Side-chain substitutions in a minibinder against a DinB-like domain-containing protein

The site on this DinB-like domain-containing protein posed a mixed chemical problem. Its helices presented histidines and basic residues among hydrophobic ones, while two largely nonpolar strands flanked a short loop bearing an arginine. A binder had to cover the nonpolar surface without stranding polar groups away from water.

Target sequence: MNQPTNVPEYWLRGPLTDPAGSGQTVPALLQPAAHALLQARDDIRHALVGFPDSALWVRPAGLASVGFHLQHIAGVQDRMLTYARHEALTDAQFAALKQEGHPTAGQDTVAALLDRLSQQTDRTLAALCQTDPATLPDFRPVGRAGLPSTVGGLLFHAAEHSMRHTGQLLVTAKVVGNG

Starting minibinder, 64 residues: GIAELEARIRQAADDGDEDRFRRAFREFAREATDAEYSYRVLRKYESQLPDLVAMLLDDFDGIR

A model of the two together, with the target as the first chain:
Amino acid sequence: MNQPTNVPEYWLRGPLTDPAGSGQTVPALLQPAAHALLQARDDIRHALVGFPDSALWVRPAGLASVGFHLQHIAGVQDRMLTYARHEALTDAQFAALKQEGHPTAGQDTVAALLDRLSQQTDRTLAALCQTDPATLPDFRPVGRAGLPSTVGGLLFHAAEHSMRHTGQLLVTAKVVGNG
Amino acid sequence: GIAELEARIRQAADDGDEDRFRRAFREFAREATDAEYSYRVLRKYESQLPDLVAMLLDDFDGIR
């Protein structure tokens, strides 16, 4: 059952500024990424109102669970920011990746997972604010295979991939929670 | 081109030469510029080089 959404459409908003109140604006070339990240967060929050914790890990037709999508969206943002800094992932980040799709301490309720997503979204927005736009074309290797990317590509992927999984999460939540 | 790089990946895997495999795969990935295709090529060698391929696939899981 679909209901009208009251979630704002961020792509229609003017330039976003640092939530810490510094007046620092997200660079113009990164504003679309910032809009998508906020859209993803708010769409997910809206979709999961009343969603039961017990349904988080149900895998409809063997596909990814709502809990996986929540963990993965935050995890991909964290990993893309690491690669954008020209850094390798830490052992803790690989461990977190391996736990995606599984309940863990502090990640076993809708409220806790939404909190973690919101905290990661804030970190990603702060990173966008701190990015010098001149660095966007700089080369960045991804992973131990050395896949080619750039600062801009990684920051865009963080937002683009968040929206991709948001779309999957919204459908999965309807199938599992309302059905 | 891409076909030649894939042949080099296969030969390195057949020889059990992990360093050559990694280098050939990196060149392939840069030329292909296609993460999904690169992922599928890696999976072909899961049985021949299970530890190396598992390590590289973890990085793909983190971006997909």
């Amino acid at each position: 059952m679909n209901q009208p959404t009251n979630v704002p459409e961020y792509w229609l908003r003017g330039p976003l500024t640092d939530p810490a109140g510094s007046g620092q604006t997200v660079p113009a070339l990164l504003q679309p990424a910032a809009h998508a990240l906020l859209q993803a967060r708010d769409d997910i929050r809206h979709a999961l109102v009343g969603f039961p914790d017990s349904a988080l890990w149900v895998r409809p037709a063997g596909l990814a669970s709502v809990g996986f999508h929540l963990q993965h969206i935050a995890g991909v943002q964290d990993r893309m920011l690491t690669y954008a800094r020209h850094e390798a992932l830490t052992d803790a980040q690989f461990a977190a990746l391996k736990q995606e799709g599984h309940p863990t301490a502090g990640q076993d309720t809708v409220a806790a997972l939404l909190d973690r997503l919101s905290q990661q979204t804030d970190r990603t927005l702060a990173a966008l604010c701190q990015t010098d736009p001149a660095t966007l074309p700089d080369f960045r290797p991804v992973g131990r295979a050395g896949l080619p990317s750039t600062v801009g590509g990684l920051l865009f992927h963080a937002a683009e991939h968040s929206m991709r999984h948001t779309g999957q999460l919204l459908v999965t939540a309807k199938v599992v929670g309302n059905g | 081109g891409i076909a030649e790089l894939e042949a080099r990946i296969r030969q390195a895997a057949d020889d059990g030469d992990e360093d050559r495999f990694r280098r050939a795969f990196r060149e392939f990935a840069r030329e292909a510029t296609d993460a999904e295709y690169s992922y599928r090529v890696l999976r072909k060698y899961e049985s021949q080089l299970p530890d190396l391929v598992a390590m590289l696939l973890d990085d793909f899981d983190g971006i997909r």

All structures and outcomes here were computed, and none was measured at the bench. Each round made one substitution in the parent sequence, meaning the best binder up to that point.

In the starting model, binder helix 4 supplied most of the interface. Its M55, L56 and D59 gathered around target R144 in the loop, while the backbone of binder G62, I63 and the terminal R64 formed hydrogen bonds to target R79, H157 and H161, respectively. Binder helix 2 met the loop and strands through F25, R26 and R30.

Round 1 changed D to E at position 59, in helix 4, and the variant ranked about level with the parent sequence. Like aspartate, glutamate formed a salt bridge with target R144 and a hydrogen bond to its backbone, and it also reached target Y83, L89 and F94. These gains may have been offset elsewhere, since binder D58 lost its salt bridge to target K98 and binder R64 its hydrogen bond to target H161. D59 was retained.

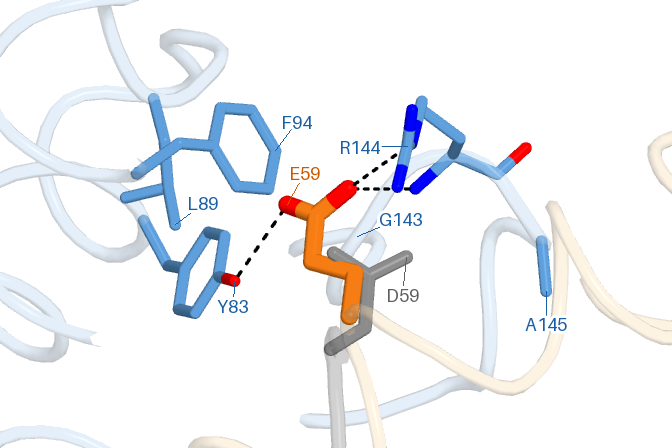
D to E at binder position 59, with the old side chain in gray, the new one in orange, and target residues including Y83, F94 and R144 in blue. The close-ups each come from a single predicted structure, whose polar contacts are dashed; a bond that most other predictions lack is treated as absent in the text.

In round 2, R to M at position 26, in helix 2, left predicted binding essentially unchanged. Arginine had donated a hydrogen bond to the backbone of target A145, whereas methionine only grazed the loop. That bond therefore seemed to contribute little, and the parent sequence stood.

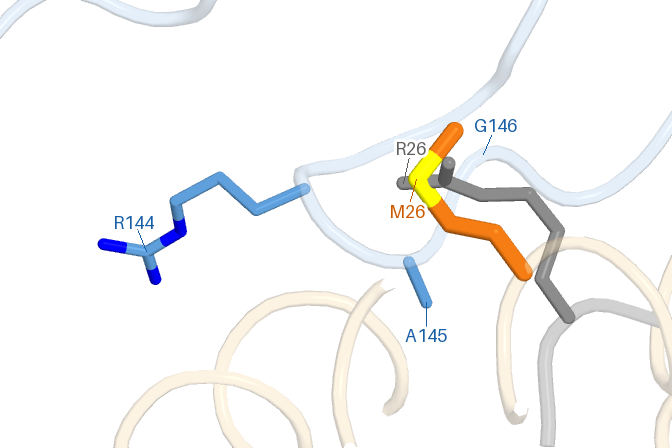
R to M at binder position 26, beside target R144, A145 and G146.

Round 3 tested G to Q at position 62, in helix 4, with no appreciable change in rank. Glutamine rested against target L97, but the backbone hydrogen bond that glycine had made to target R79 disappeared, as did the contact of binder I63 with target M80. The exchange appeared roughly even, and glycine stayed.

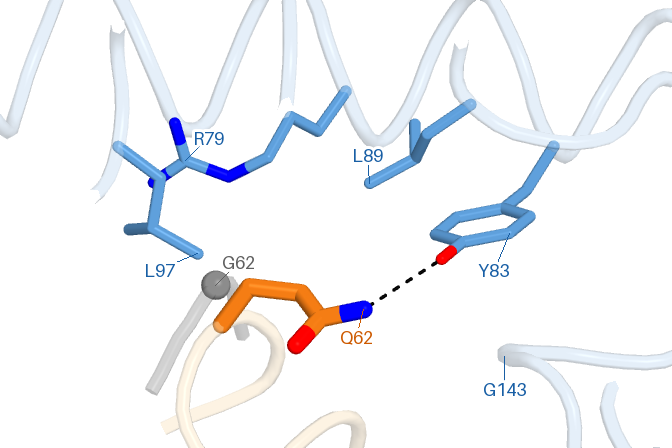
G to Q at binder position 62, with target residues including R79, Y83 and L97.

With D to E at position 58, in helix 4, the round 4 variant was predicted to bind more tightly. Glutamate preserved the salt bridge to target K98, added another to target R144 and lay against target F94. Binder D59 also reached F94, and the backbone of binder R64 gained a hydrogen bond to target H72. The reach of an extra methylene group plausibly helped in this setting, and E58 entered the parent sequence.

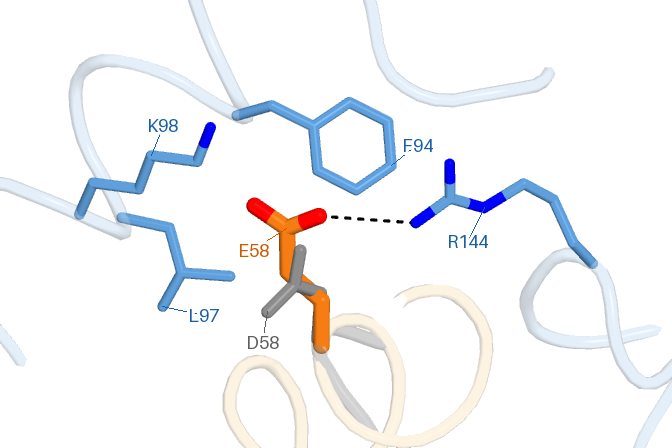
D to E at binder position 58, with target F94, L97, K98 and R144.

Round 5 replaced I with L at position 63, in helix 4, and the ranking hardly moved. Leucine maintained the contact with target M80 and the backbone hydrogen bond to target H157, although it no longer met target V142. The differently branched isomer seemed tolerable here but was not adopted.

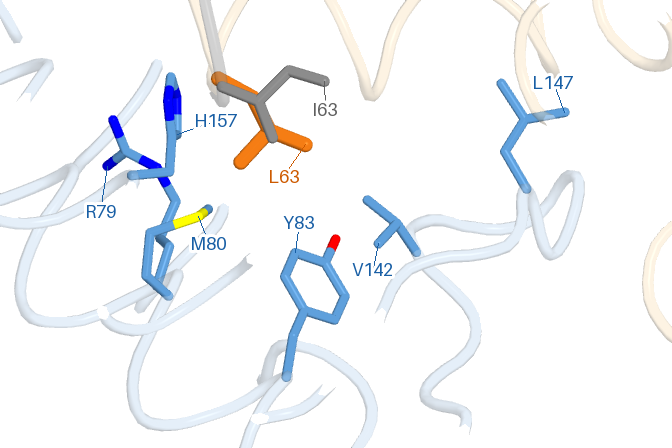
I to L at binder position 63, with target residues including M80, V142 and H157.

M to D at position 55, also in helix 4, made little difference to predicted affinity in round 6. Methionine had lain along target R144 and hydrogen-bonded to it through the binder backbone. Aspartate traded these interactions for a salbridge to the same arginine, apparently of similar worth. M55 remained.

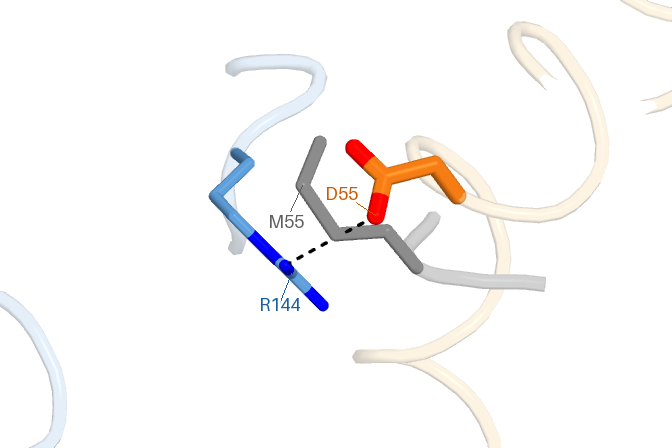
M to D at binder position 55, next to target R144.

Round 7 introduced T to G at position 33, in the loop between binder helices 2 and 3, and the design ranked higher. Both residues made only glancing contact with target P148, so the contacts did not explain the gain. Glycine can adopt backbone angles that are unfavorable for threonine and may have eased the turn between the helices. G33 was carried forward.

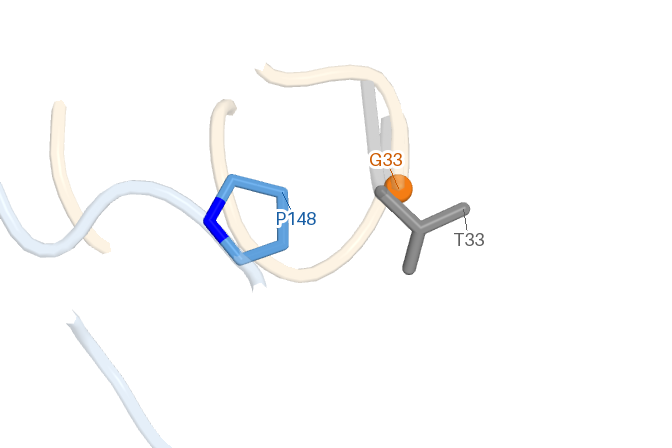
T to G at binder position 33, near target P148, with the old binder superimposed on the new pose.

Round 8 returned to I to L at position 63, now alongside G33, and this variant was predicted to bind more weakly. Leucine touched target M80 and Y83 but lost both the contact with target V142 and the backbone hydrogen bond to target H157. Because that bond had survived in the neutral round 5, its loss was a plausible cause of the difference. Isoleucine was kept.

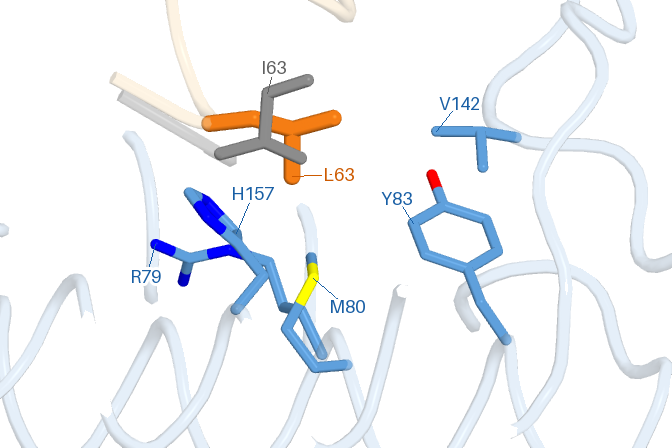
I to L at binder position 63, with target residues including M80, Y83, V142 and H157.

In round 9, A to L at position 35, in helix 3, produced a near tie with the parent sequence. Alanine had nestled against target L147 and P148, whereas the larger leucine found no lasting partner. Neighboring contacts rearranged, with binder R30 moving from target F139 to P148, which perhaps compensated. The substitution was set aside.

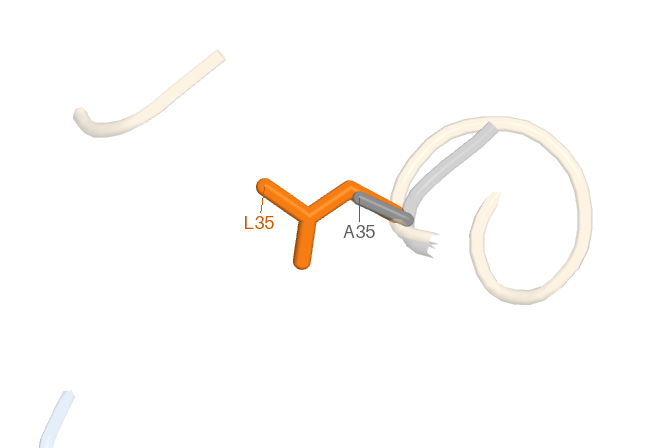
A to L at binder position 35, with the old binder overlaid on the new pose and no target residue near enough to be drawn.

Round 10 changed E to S at position 58, and predicted binding became tighter. Glutamate's salt bridges to target K98 and R144 were gone, and serine merely brushed R144. Binder M55 also lost its backbone hydrogen bond to that arginine. These losses could not account for the improvement, and they cautioned against crediting round 4 simply to charge pairing, since position 58 evidently needed no acid. S58 replaced E58 in the parent sequence.

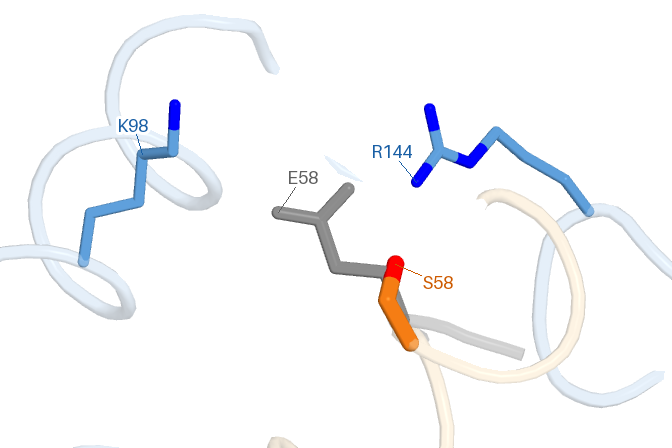
E to S at binder position 58, with target K98 and R144.

After D to N at position 59 in round 11, the design ranked far lower. Asparagine remained against target G143 but lost the salt bridge, backbone hydrogen bond and packing with target R144. Farther away, binder A35 parted from target P148 and binder I63 from target M80. Since the longer glutamate had been tolerated and the similarly sized amide was not, negative charge appeared to be the requirement. D59 stayed.

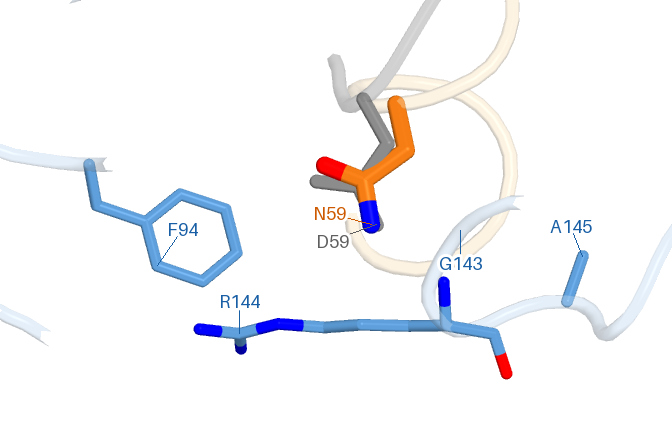
D to N at binder position 59, with target F94, G143, R144 and A145.

Round 12 made the substitution R to L at position 22, in helix 2, giving a variant expected to bind more tightly. Arginine had sat at the fringe of target R144, and leucine was only marginally in contact with target R144 and A145. Direct packing thus explained little, although removing a positive charge near the target arginine may have relieved repulsion. L22 joined the parent sequence.

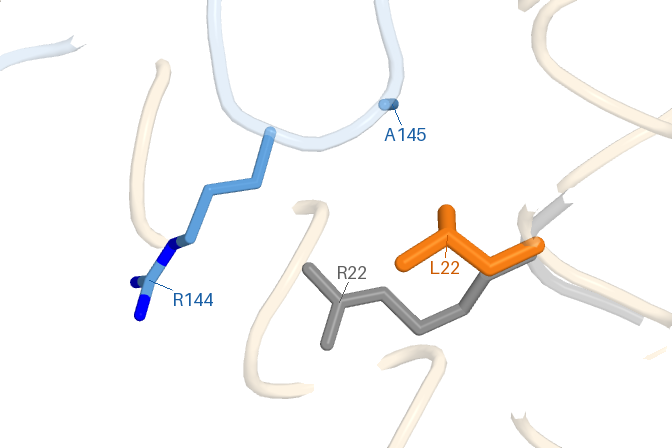
R to L at binder position 22, near target R144 and A145.

In round 13, R to W at position 30, in helix 2, weakened predicted binding sharply. Tryptophan kept arginine's contact with target F139 and added P148. However, binder A35 lost target P148, and binder F25 and Y39 both lost target L147. The rigid, bulky indole may have propped the binder away from the strand. It was not retained.

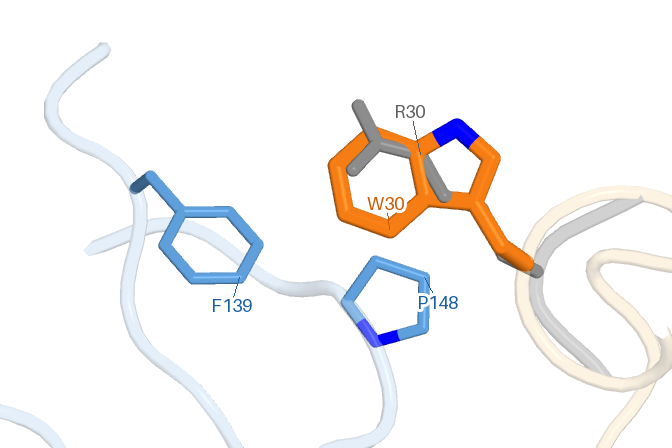
R to W at binder position 30, with target F139 and P148 and the old binder superimposed on the new pose.

Round 14 tried R to S at position 64, the binder's C terminus, and the two sequences ranked about equally. Both residues hydrogen-bonded to target H72 and H161 through their own backbone, which probably explained why the side chain mattered so little. R64 was left in place.

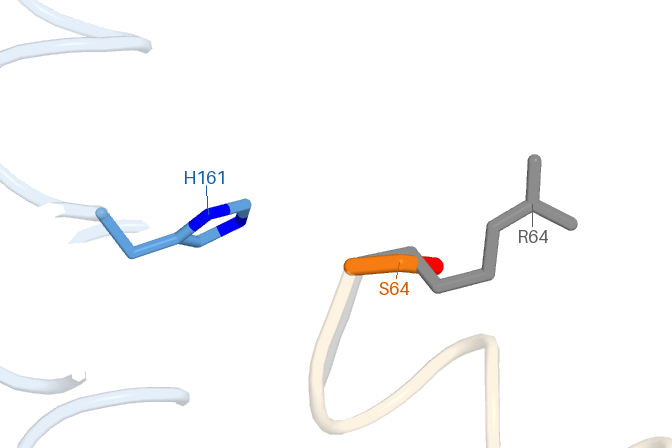
R to S at binder position 64, beside target H161.

R to H at position 30, in round 15, was predicted to bind about as well as the parent sequence. Histidine leaned on target F139 as arginine had, without the losses seen with tryptophan. This suggested that a smaller ring could fit and that arginine's charge was dispensable. The parent sequence was unchanged.

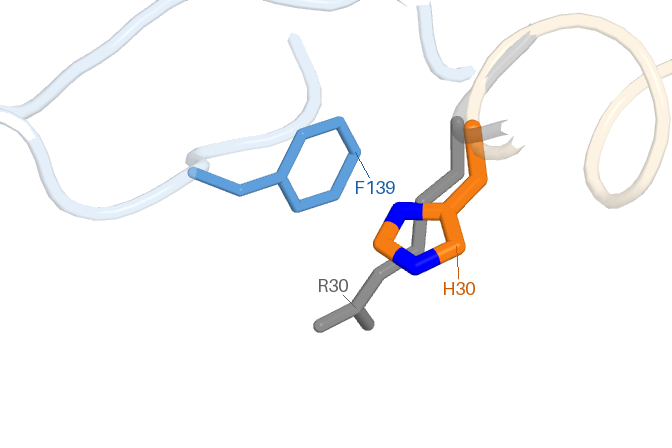
R to H at binder position 30, beside target F139.

The best design overall was the one from round 12, which differed from the start by R to L at position 22, T to G at position 33 and D to S at position 58. It ranked far higher than the starting sequence, and its interface was predicted with confidence.

Final sequence: GIAELEARIRQAADDGDEDRFLRAFREFAREAGDAEYSYRVLRKYESQLPDLVAMLLSDFDGIR

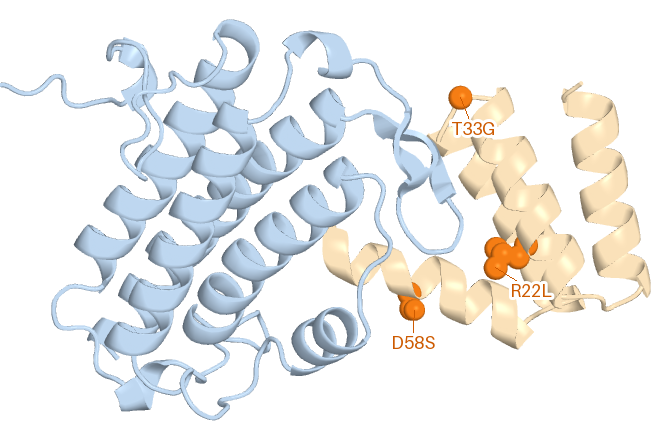
The whole final complex, with the target in pale blue, the binder in pale orange and the side chains that differ from the start as orange spheres.

Taken together, the predictions favored a carboxylate at binder position 59 to engage both the side chain and backbone of target R144, with binder M55 and L56 alongside. They also favored a C-terminal backbone placed to hydrogen-bond with target R79, H157, H72 and H161. There, isoleucine at position 63, against target M80 and V142, was more dependable than leucine, while position 64 accepted serine. Over the target's loop and strands, the preferred model had nonpolar packing from binder F25, A35, Y39 and F60 across target A145, L147 and P148, with arginine or histidine at binder position 30 meeting target F139.

At the binder's margins, the predictions preferred leucine to arginine at position 22, glycine to threonine at 33 and serine to an acid at 58, although none of these made substantial contact with the target. The substitutions they most strongly disfavored were a neutral amide at position 59 and a bulky tryptophan at position 30.